# Substitutions in a minibinder against a YceI family protein

The target is a YceI family protein from Burkholderiales.

Target sequence: MSRSALSLALAATVAATAANAQTVVRDGSEIAFTTRQMGVPVDGRFTQWQAQMRFDPKNPATGSVSFTIDTGSASFGASETDAEVKKPEWFYVVKFPRASFTSTGIQATGPGRYAVAGQLTIKGKAQPLTVPVQLAGDTASGSFAIKRLAFDIGSGDWADTSMVADEVQVRFKLKLAGLPK

Starting binder sequence: MREEERRRLIRQFREDSRKFDEFIRYLRRALERARKNDGERSRRKLRRYRRLLRLARLMARVFRRRYRRKLRRLR

Computed backbone of the complex, before any changes:
């Protein structure tokens, strides 16, 4: 019985009740990121992830968001890179097959704008994070930066930030069904 | 259109390739300087620059393959 599989499954099931839950429509949705490699922006995305969310624009504080991302689904459109990022120096997919974000609070910050506070866990390391979100129609989108070395992503020789920048820009677009009028 | 997007991609590739080439050239010069000097500190720098140069060349190779795939999709 694998401790890592049990732990990740338990963390992934923490979600809001389904009565007001939204469904993420996969077509039109994306979780992507940009790294800088020797100053050159290089894009990647995750192709497998799950989300549970409850959100009422009129009562944002009552909402919740939970994401689980399959770290082995990272794709740069190049098989060598896709294989490299699964290694222990990077995501270490064998030991840490999933990354997660679990919200701790949602606040309105303006018309159609929200701040989602939560914990981002990658490679077993949890960091607090507040994500700015723009809701326009049925689409929630935004971007935020992380410091990859805080999650031990890219260790050893790869920790040289002149080779791969510490900052990684994450972008998301989530097409939602079930938003209240 | 596809032709405009193709031209933009080629321009971007040239700009990004220049950045890779500049950084690799910097590493080669750093390696050459480390070879001219004696001592333990110079030997550690030599080992480090050799590793970094190998990795930088790998990253550039992967980048060029990704560019070629993007270009193929626009044909």
């Amino acid at each position: 019985m694998s401790r890592s599989a049990l732990s990740l499954a338990l963390a992934a099931t923490v979600a809001a009740t389904a009565a007001n839950a939204q469904t993420v429509v996969r077509d039109g949705s994306e979780i992507a990121f940009t790294t800088r490699q020797m100053g050159v922006p290089v894009d990647g995305r995750f192709t497998q992830w799950q989300a549970q969310m409850r959100f009422d624009p009129k009562n944002p504080a009552t909402g919740s968001v939970s994401f689980t991302i399959d770290t082995g689904s990272a794709s740069f459109g190049a098989s060598e890179t896709d294989a490299e990022v699964k290694k222990p120096e990077w995501f270490y997919v064998v030991k840490f097959p999933r990354a997660s974000f679990t919200s701790t609070g949602i606040q309105a910050t303006g018309p159609g704008r929200y701040a989602v506070a939560g914990q981002l866990t990658i490679k077993g390391k949890a960091q607090p994070l507040t994500v700015p979100v723009q809701l326009a129609g049925d689409t929630a989108s935004g971007s935020f930066a992380i410091k990859r070395l805080a999650f031990d992503i890219g260790s050893g020789d790869w920790a040289d930030t002149s080779m791969v920048a510490d900052e990684v820009q994450v972008r998301f677009k989530l097409k939602l069904a079930g938003l209240p009028k | 259109m596809r032709e405009e997007e193709r031209r933009r991609l080629i321009r971007q590739f040239r700009e990004d390739s220049r950045k890779f080439d500049e950084f690799i050239r910097y590493l080669r010069r750093a390696l050459e300087r480390a070879r001219k000097n004696d001592g333990e500190r110079s030997r550690r720098k030599l080992r480090r620059y050799r590793r970094l140069l190998r990795l930088a060349r790998l990253m550039a190779r992967v980048f060029r393959r990704r560019y070629r795939r993007k270009l193929r999709r626009l044909r």

None of these binders has been made or tested, and all structures and binding effects are computed predictions.

## Arg48 to Lys

The starting design is the first parent, meaning the best design so far. On its second helix, Arg48 forms a salt bridge with target Asp160. Would Lys here tighten or loosen the predicted grip?

Neither, likely, and the parent stays. Lys48 gives up the bridge and rests against target Asp157, which suggests that this particular pairing is dispensable when the positive charge remains.

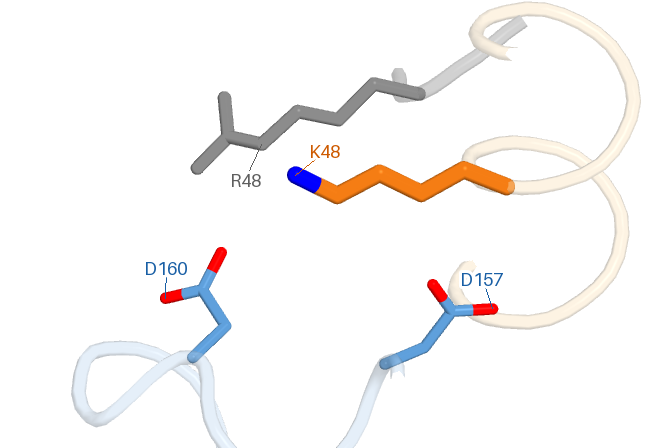
Arg48 to Lys, with the old side chain in gray, the new one in orange, and target Asp157 and Asp160 in blue. Dashes in these pictures mark polar contacts in a single prediction; the text follows the consensus of the predictions, so the two can differ.

## Arg65 to His

Farther along that helix, binder Arg65 makes a salt bridge with target Glu80. Does His raise, lower or preserve predicted binding?

It lowers it, so Arg65 stays. His65 cannot be placed reliably. Shorter and mostly uncharged, histidine is probably a poor partner for the glutamate.

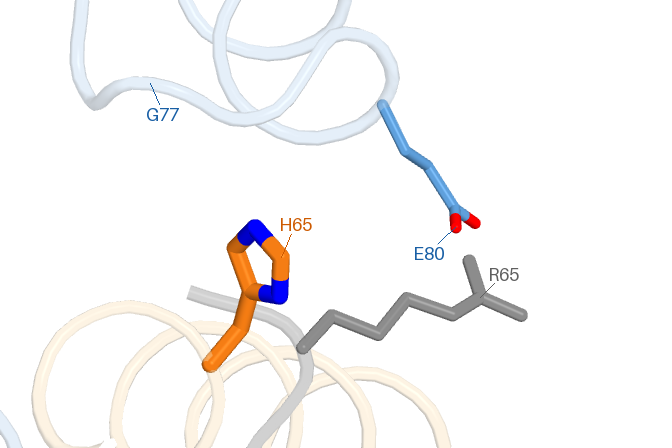
Arg65 to His, with target Gly77 and Glu80.

## Leu55 to Tyr

Leu55, midway along the binder's second helix, lies against target Trp158. Does Tyr here hurt binding?

No, it is predicted to help, and this variant becomes the parent. Tyr55 keeps the Trp158 contact, adds target Gln37, Glu84 and Met163, and hydrogen-bonds to Gln37. Among other shifts, binder Arg51 gains a salt bridge to target Glu89, while binder Arg69 loses a backbone hydrogen bond to target Gly77. A large ring with a polar tip seems to suit this partly polar patch.

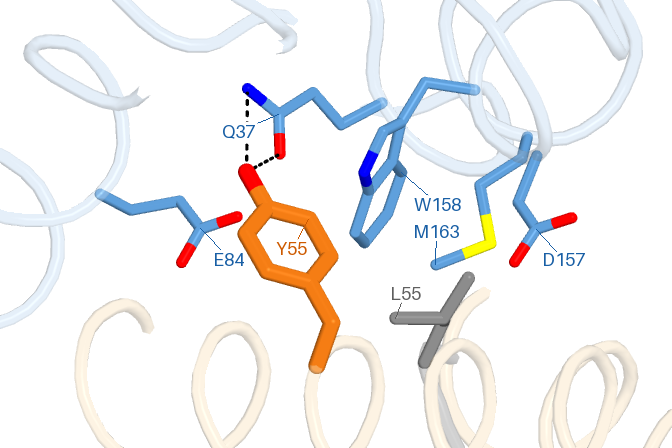
Leu55 to Tyr, with target Gln37, Glu84, Asp157, Trp158 and Met163.

## Phe23 to Ile

On the binder's first helix, Phe23 touches target Met38, Ser162 and Met163. Is the Ile variant worth synthesizing for tighter binding?

No, it is expected to bind worse and is dropped. Ile23 reaches both methionines but misses Ser162, and binder Arg51 loses its bridge to target Glu89. The broad ring probably spans these loops better than a smaller, branched chain.

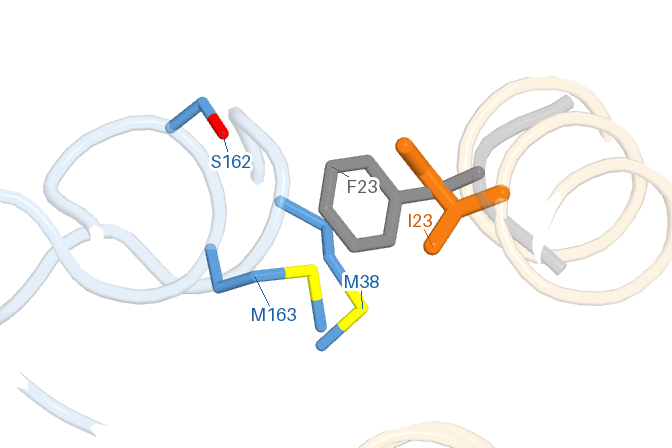
Phe23 to Ile, with target Met38, Ser162 and Met163.

## Arg51 to Gln

Binder Arg51, on the second helix, forms salt bridges with target Glu89 and Asp157. Would ordering the Gln variant give a better binder than the parent?

No, the prediction is a far worse one, so Arg51 stays. The model finds no dependable position for Gln51. A neutral amide cannot form salt bridges, which likely explains the loss.

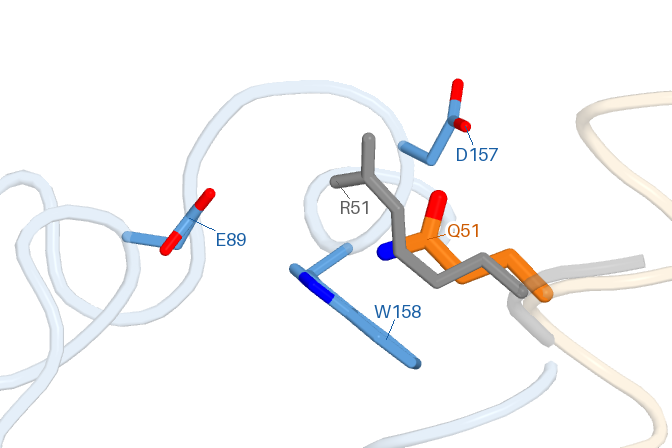
Arg51 to Gln, with target Glu89, Asp157 and Trp158.

## Asp16 to Met and Tyr55 to Leu

Binder Asp16, on the first helix, touches target Val40. Binder Tyr55 hydrogen-bonds to target Gln37 and contacts Glu84, Trp158 and Met163. Is predicted binding up, down or flat with Met16 and Leu55?

Down, and neither is kept. Met16 touches target Val40 and Pro41, while Leu55 retains only Trp158. Losing the tyrosine's contacts is a plausible cause, though this variant cannot separate the two substitutions.

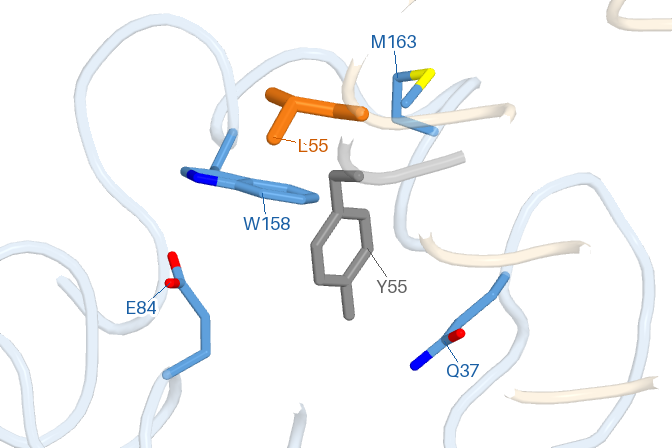
Tyr55 to Leu, with target Gln37, Glu84, Trp158 and Met163.

## Lys19 to His and Arg48 to Glu

Binder Lys19, on the first helix, leans on target Val40, and binder Arg48 now forms salt bridges with target Asp157 and Asp160. Would His19 with Glu48 tighten or loosen the modelled grip?

Loosen it greatly, so the parent stands. Neither new residue has a well-defined placement. The aspartates probably repel Glu48, although His19 may contribute too.

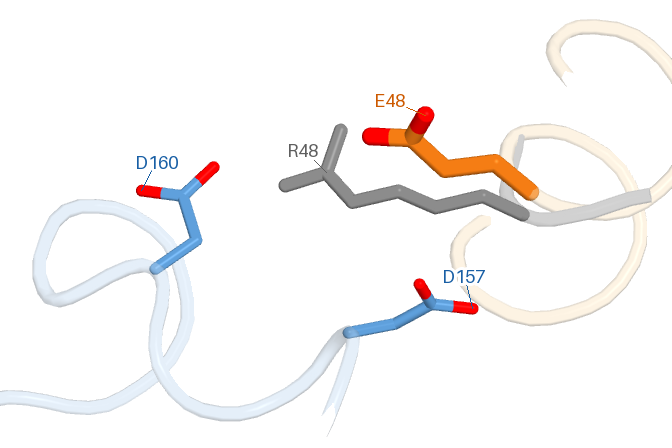
Arg48 to Glu, with target Asp157 and Asp160.

## Asp16 to Met

Binder Asp16 contacts only Val40 on the target. Does Met, with Tyr55 left in place, raise, lower or preserve predicted binding?

It lowers it sharply, and Asp16 stays. The position of Met16 is uncertain. The contacts explain neither the size of this loss nor why it was milder alongside Leu55.

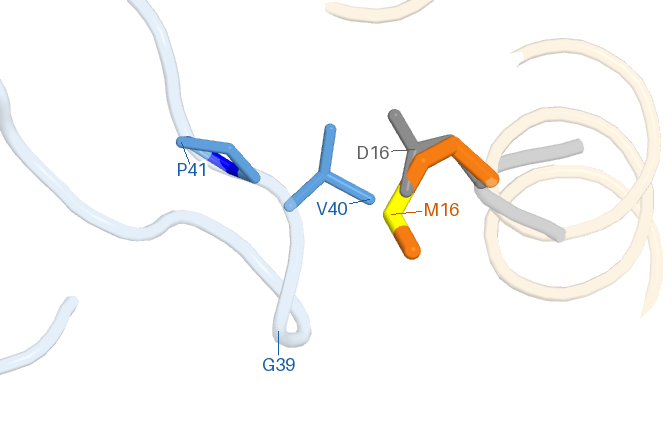
Asp16 to Met, with target Gly39, Val40 and Pro41.

## Arg48 to Tyr and Arg51 to Ala

Between them, binder Arg48 and Arg51 form salt bridges with target Glu89, Asp157 and Asp160. Does replacing them with Tyr and Ala hurt binding?

Yes, predicted binding suffers badly, and both arginines stay. Neither replacement can be located with confidence. Removing positive charge opposite this acidic patch is the likely cause, and given the Gln51 variant, losing Arg51 could be enough.

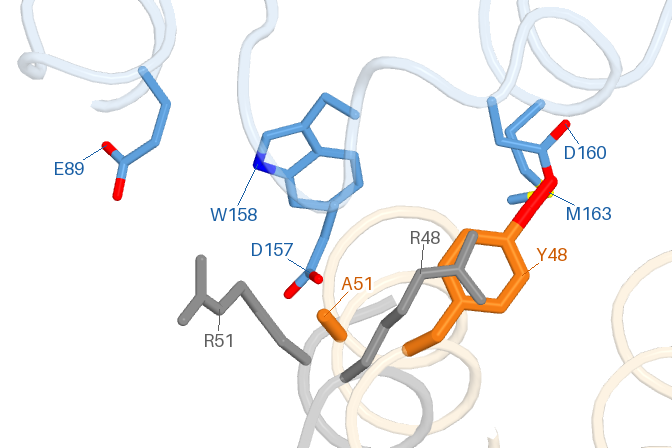
Arg48 to Tyr and Arg51 to Ala, with target Glu89, Asp157, Trp158, Asp160 and Met163.

## Arg48 to Glu and Arg65 to Ala

Binder Arg48 pairs with target Asp157 and Asp160, and binder Arg65 with target Glu80. Is a variant with Glu48 and Ala65 worth making for tighter binding?

No, it is expected to bind far worse and is set aside. The model leaves both placements unresolved. Repulsion at one site and a missing salt bridge at the other may add up, but their shares are unknown.

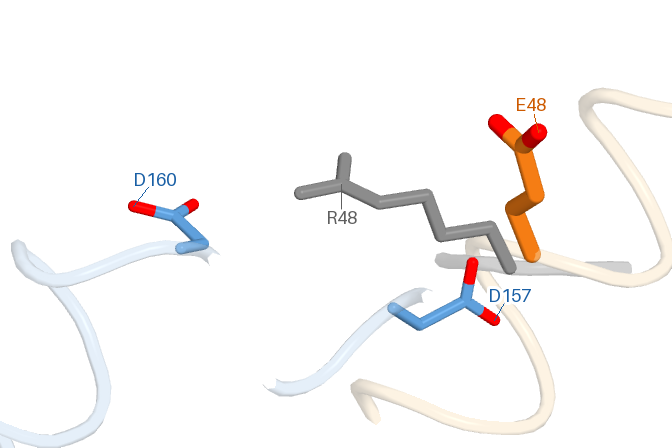
Arg48 to Glu, with target Asp157 and Asp160.

## Leu52 to Arg

Leu52, on the binder's second helix, sits against target Trp158 and Met163. Would ordering the Arg variant give a better binder?

Yes, a better one by prediction, and it becomes the parent. Arg52 keeps both contacts, hydrogen-bonds to the backbone of target Asp157, and takes over the salt bridge to target Asp160 from binder Arg48. Binder Tyr55 also reaches target Trp90. Arginine's hydrocarbon stem apparently does leucine's job while its charged tip engages the acidic loop.

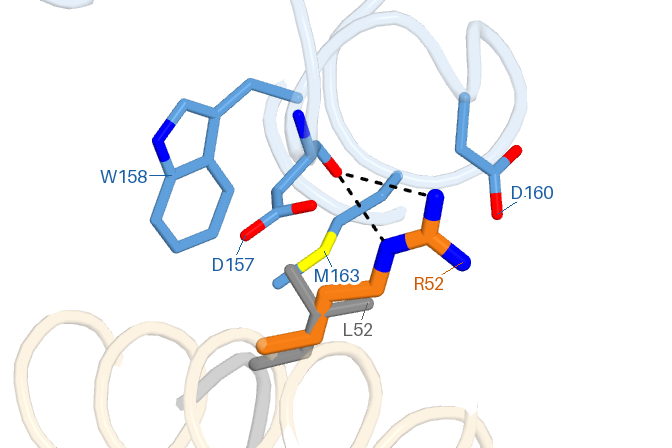
Leu52 to Arg, with target Asp157, Trp158, Asp160 and Met163.

## Leu58 to His

Binder Leu58, on the second helix, rests on target Glu80. Is computed binding up, down or flat with His?

Down, so Leu58 stays. His58 still touches Glu80 and adds a hydrogen bond to target Thr81. However, binder Tyr55 loses target Glu84 and Trp90, and binder Met59 loses Thr81. The disturbance to its neighbours may outweigh the new bond.

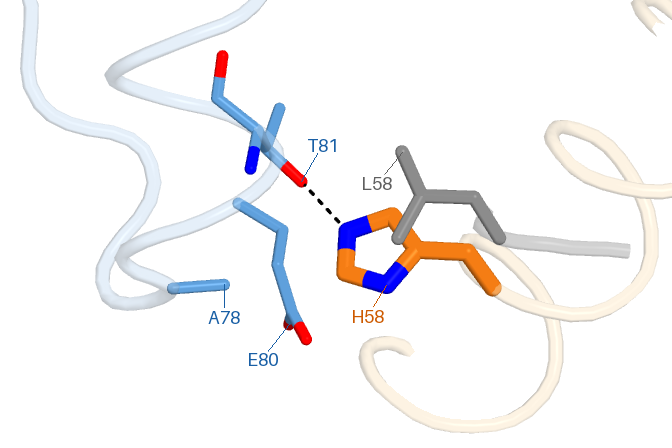
Leu58 to His, with target Ala78, Glu80 and Thr81.

## Phe20 to Tyr

On the binder's first helix, Phe20 lies against target Met38 and Val40. Would Tyr tighten or loosen the predicted grip?

Probably neither, and the parent is retained. Tyr20 touches the same residues, with small contact gains and losses elsewhere. The ring seems to do the work, with or without a hydroxyl.

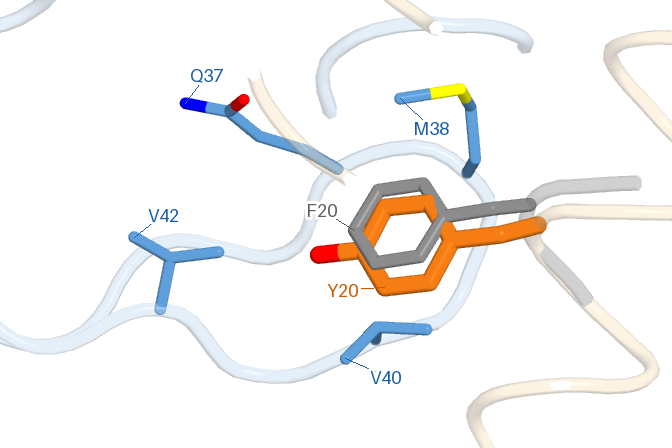
Phe20 to Tyr, with target Gln37, Met38, Val40 and Val42.

## Arg52 to Gly

Binder Arg52 engages target Asp157, Trp158, Asp160 and Met163. Does Gly raise, lower or preserve predicted binding?

It lowers it greatly, so Arg52 stays. Gly52 has no trustworthy placement. Glycine offers neither packing nor charge, and its flexibility may also weaken the helix.

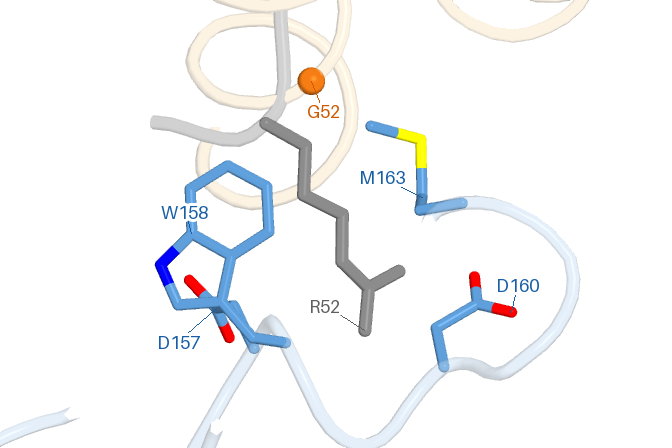
Arg52 to Gly, with target Asp157, Trp158, Asp160 and Met163.

## Leu58 to Arg

Binder Leu58 touches Glu80 on an acidic helix of the target. Does Arg here hurt binding?

Yes, it is predicted to hurt, and the variant is dropped. Arg58 keeps the Glu80 contact and forms a salt bridge with target Glu84, but binder Met59 and Val62 lose touch with target Thr81. As with His58, a new polar interaction seems to cost nearby packing.

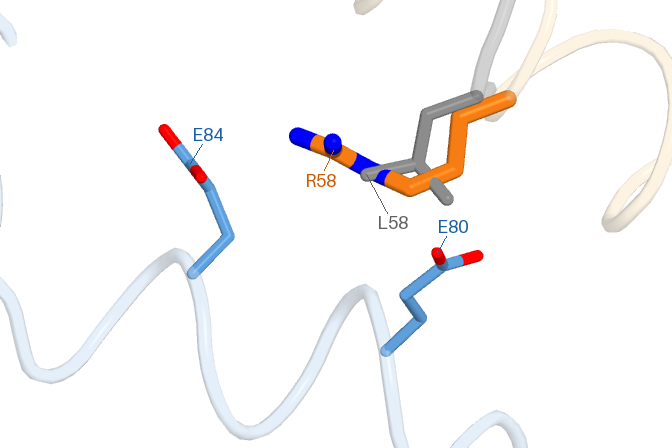
Leu58 to Arg, with target Glu80 and Glu84.

## Lys19 to Ile and Phe23 to Met

Binder Lys19 touches target Val40, and binder Phe23 covers target Met38, Ser162 and Met163. Is the variant with Ile19 and Met23 worth synthesizing for tighter binding?

No, its predicted binding is far worse, and neither substitution is kept. The model cannot settle where either residue sits. Losing the ring may matter, as with Ile23, but the effect of Ile19 is not isolated.

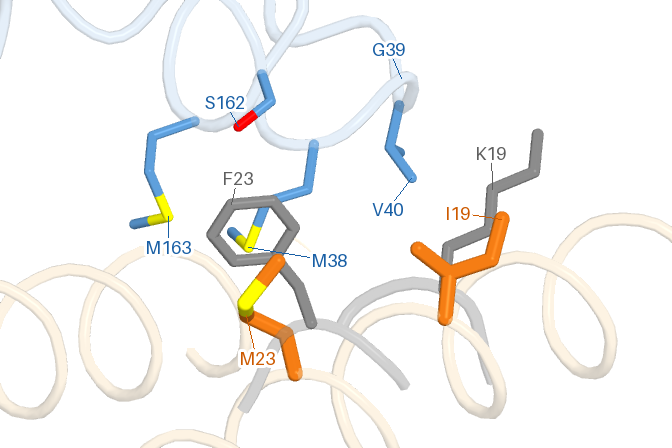
Lys19 to Ile and Phe23 to Met, with target Met38, Gly39, Val40, Ser162 and Met163.

## Leu58 to Met and Met59 to Gln

Binder Leu58 contacts target Glu80, and its neighbour Met59 contacts target Gln37, Met38, Val42 and Thr81. Would ordering Met58 with Gln59 give a better binder than the parent?

Yes, it is predicted to be better, and both are kept. Met58 stays against Glu80. Gln59 retains Gln37 and Met38, lets go of Val42, and hydrogen-bonds to Thr81. An amide may suit this partly polar spot, but neither substitution can be credited alone.

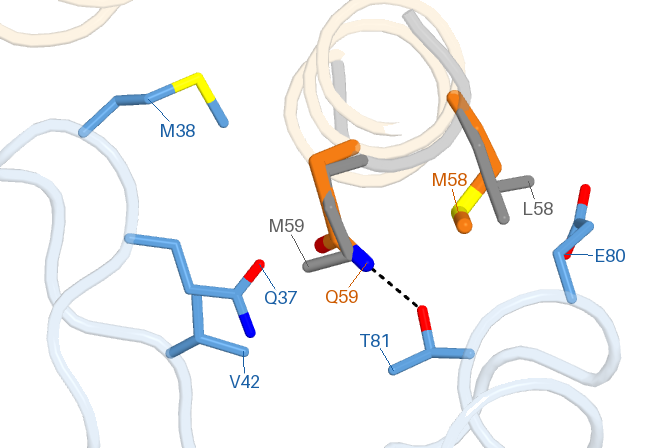
Leu58 to Met and Met59 to Gln, with target Gln37, Met38, Val42, Glu80 and Thr81.

## What this target wants from a binder

The best design combines Leu52 to Arg, Leu55 to Tyr, Leu58 to Met and Met59 to Gln. It is predicted to bind far better than the starting design, with a confidently modelled interface.

Final binder sequence: MREEERRRLIRQFREDSRKFDEFIRYLRRALERARKNDGERSRRKLRRYRRRLRYARMQARVFRRRYRRKLRRLR

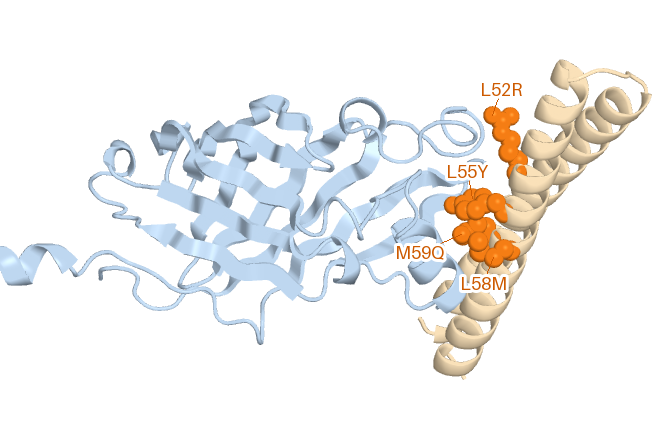
The final complex, with the target in pale blue, the binder in pale orange, and the side chains that differ from the start as orange spheres.

The predictions favor side chains on the binder's second helix that combine packing with polar bonds: Tyr55 against target Gln37 and Trp158, and Arg52 along the target loop from Asp157 to Met163. They also favor positive charge opposite the target's acids, with binder Arg51 facing Glu89 and Asp157, binder Arg65 facing Glu80, and Arg or Lys at binder position 48. Binder Met58 and Gln59 are favored as a pair.

On the binder's first helix, the predictions favor aromatic rings against target Met38, with Phe at position 23 and Phe or Tyr at 20. Asp16 is best kept, for unclear reasons, as is Lys19, although it is only ever changed in pairs.

They argue against removing or reversing the binder's positive charges near the acidic patches, Gly at 52, Met at 16, and losing the ring at 23 or 55. They also disfavor His or Arg at 58, where an added polar bond comes with lost packing nearby.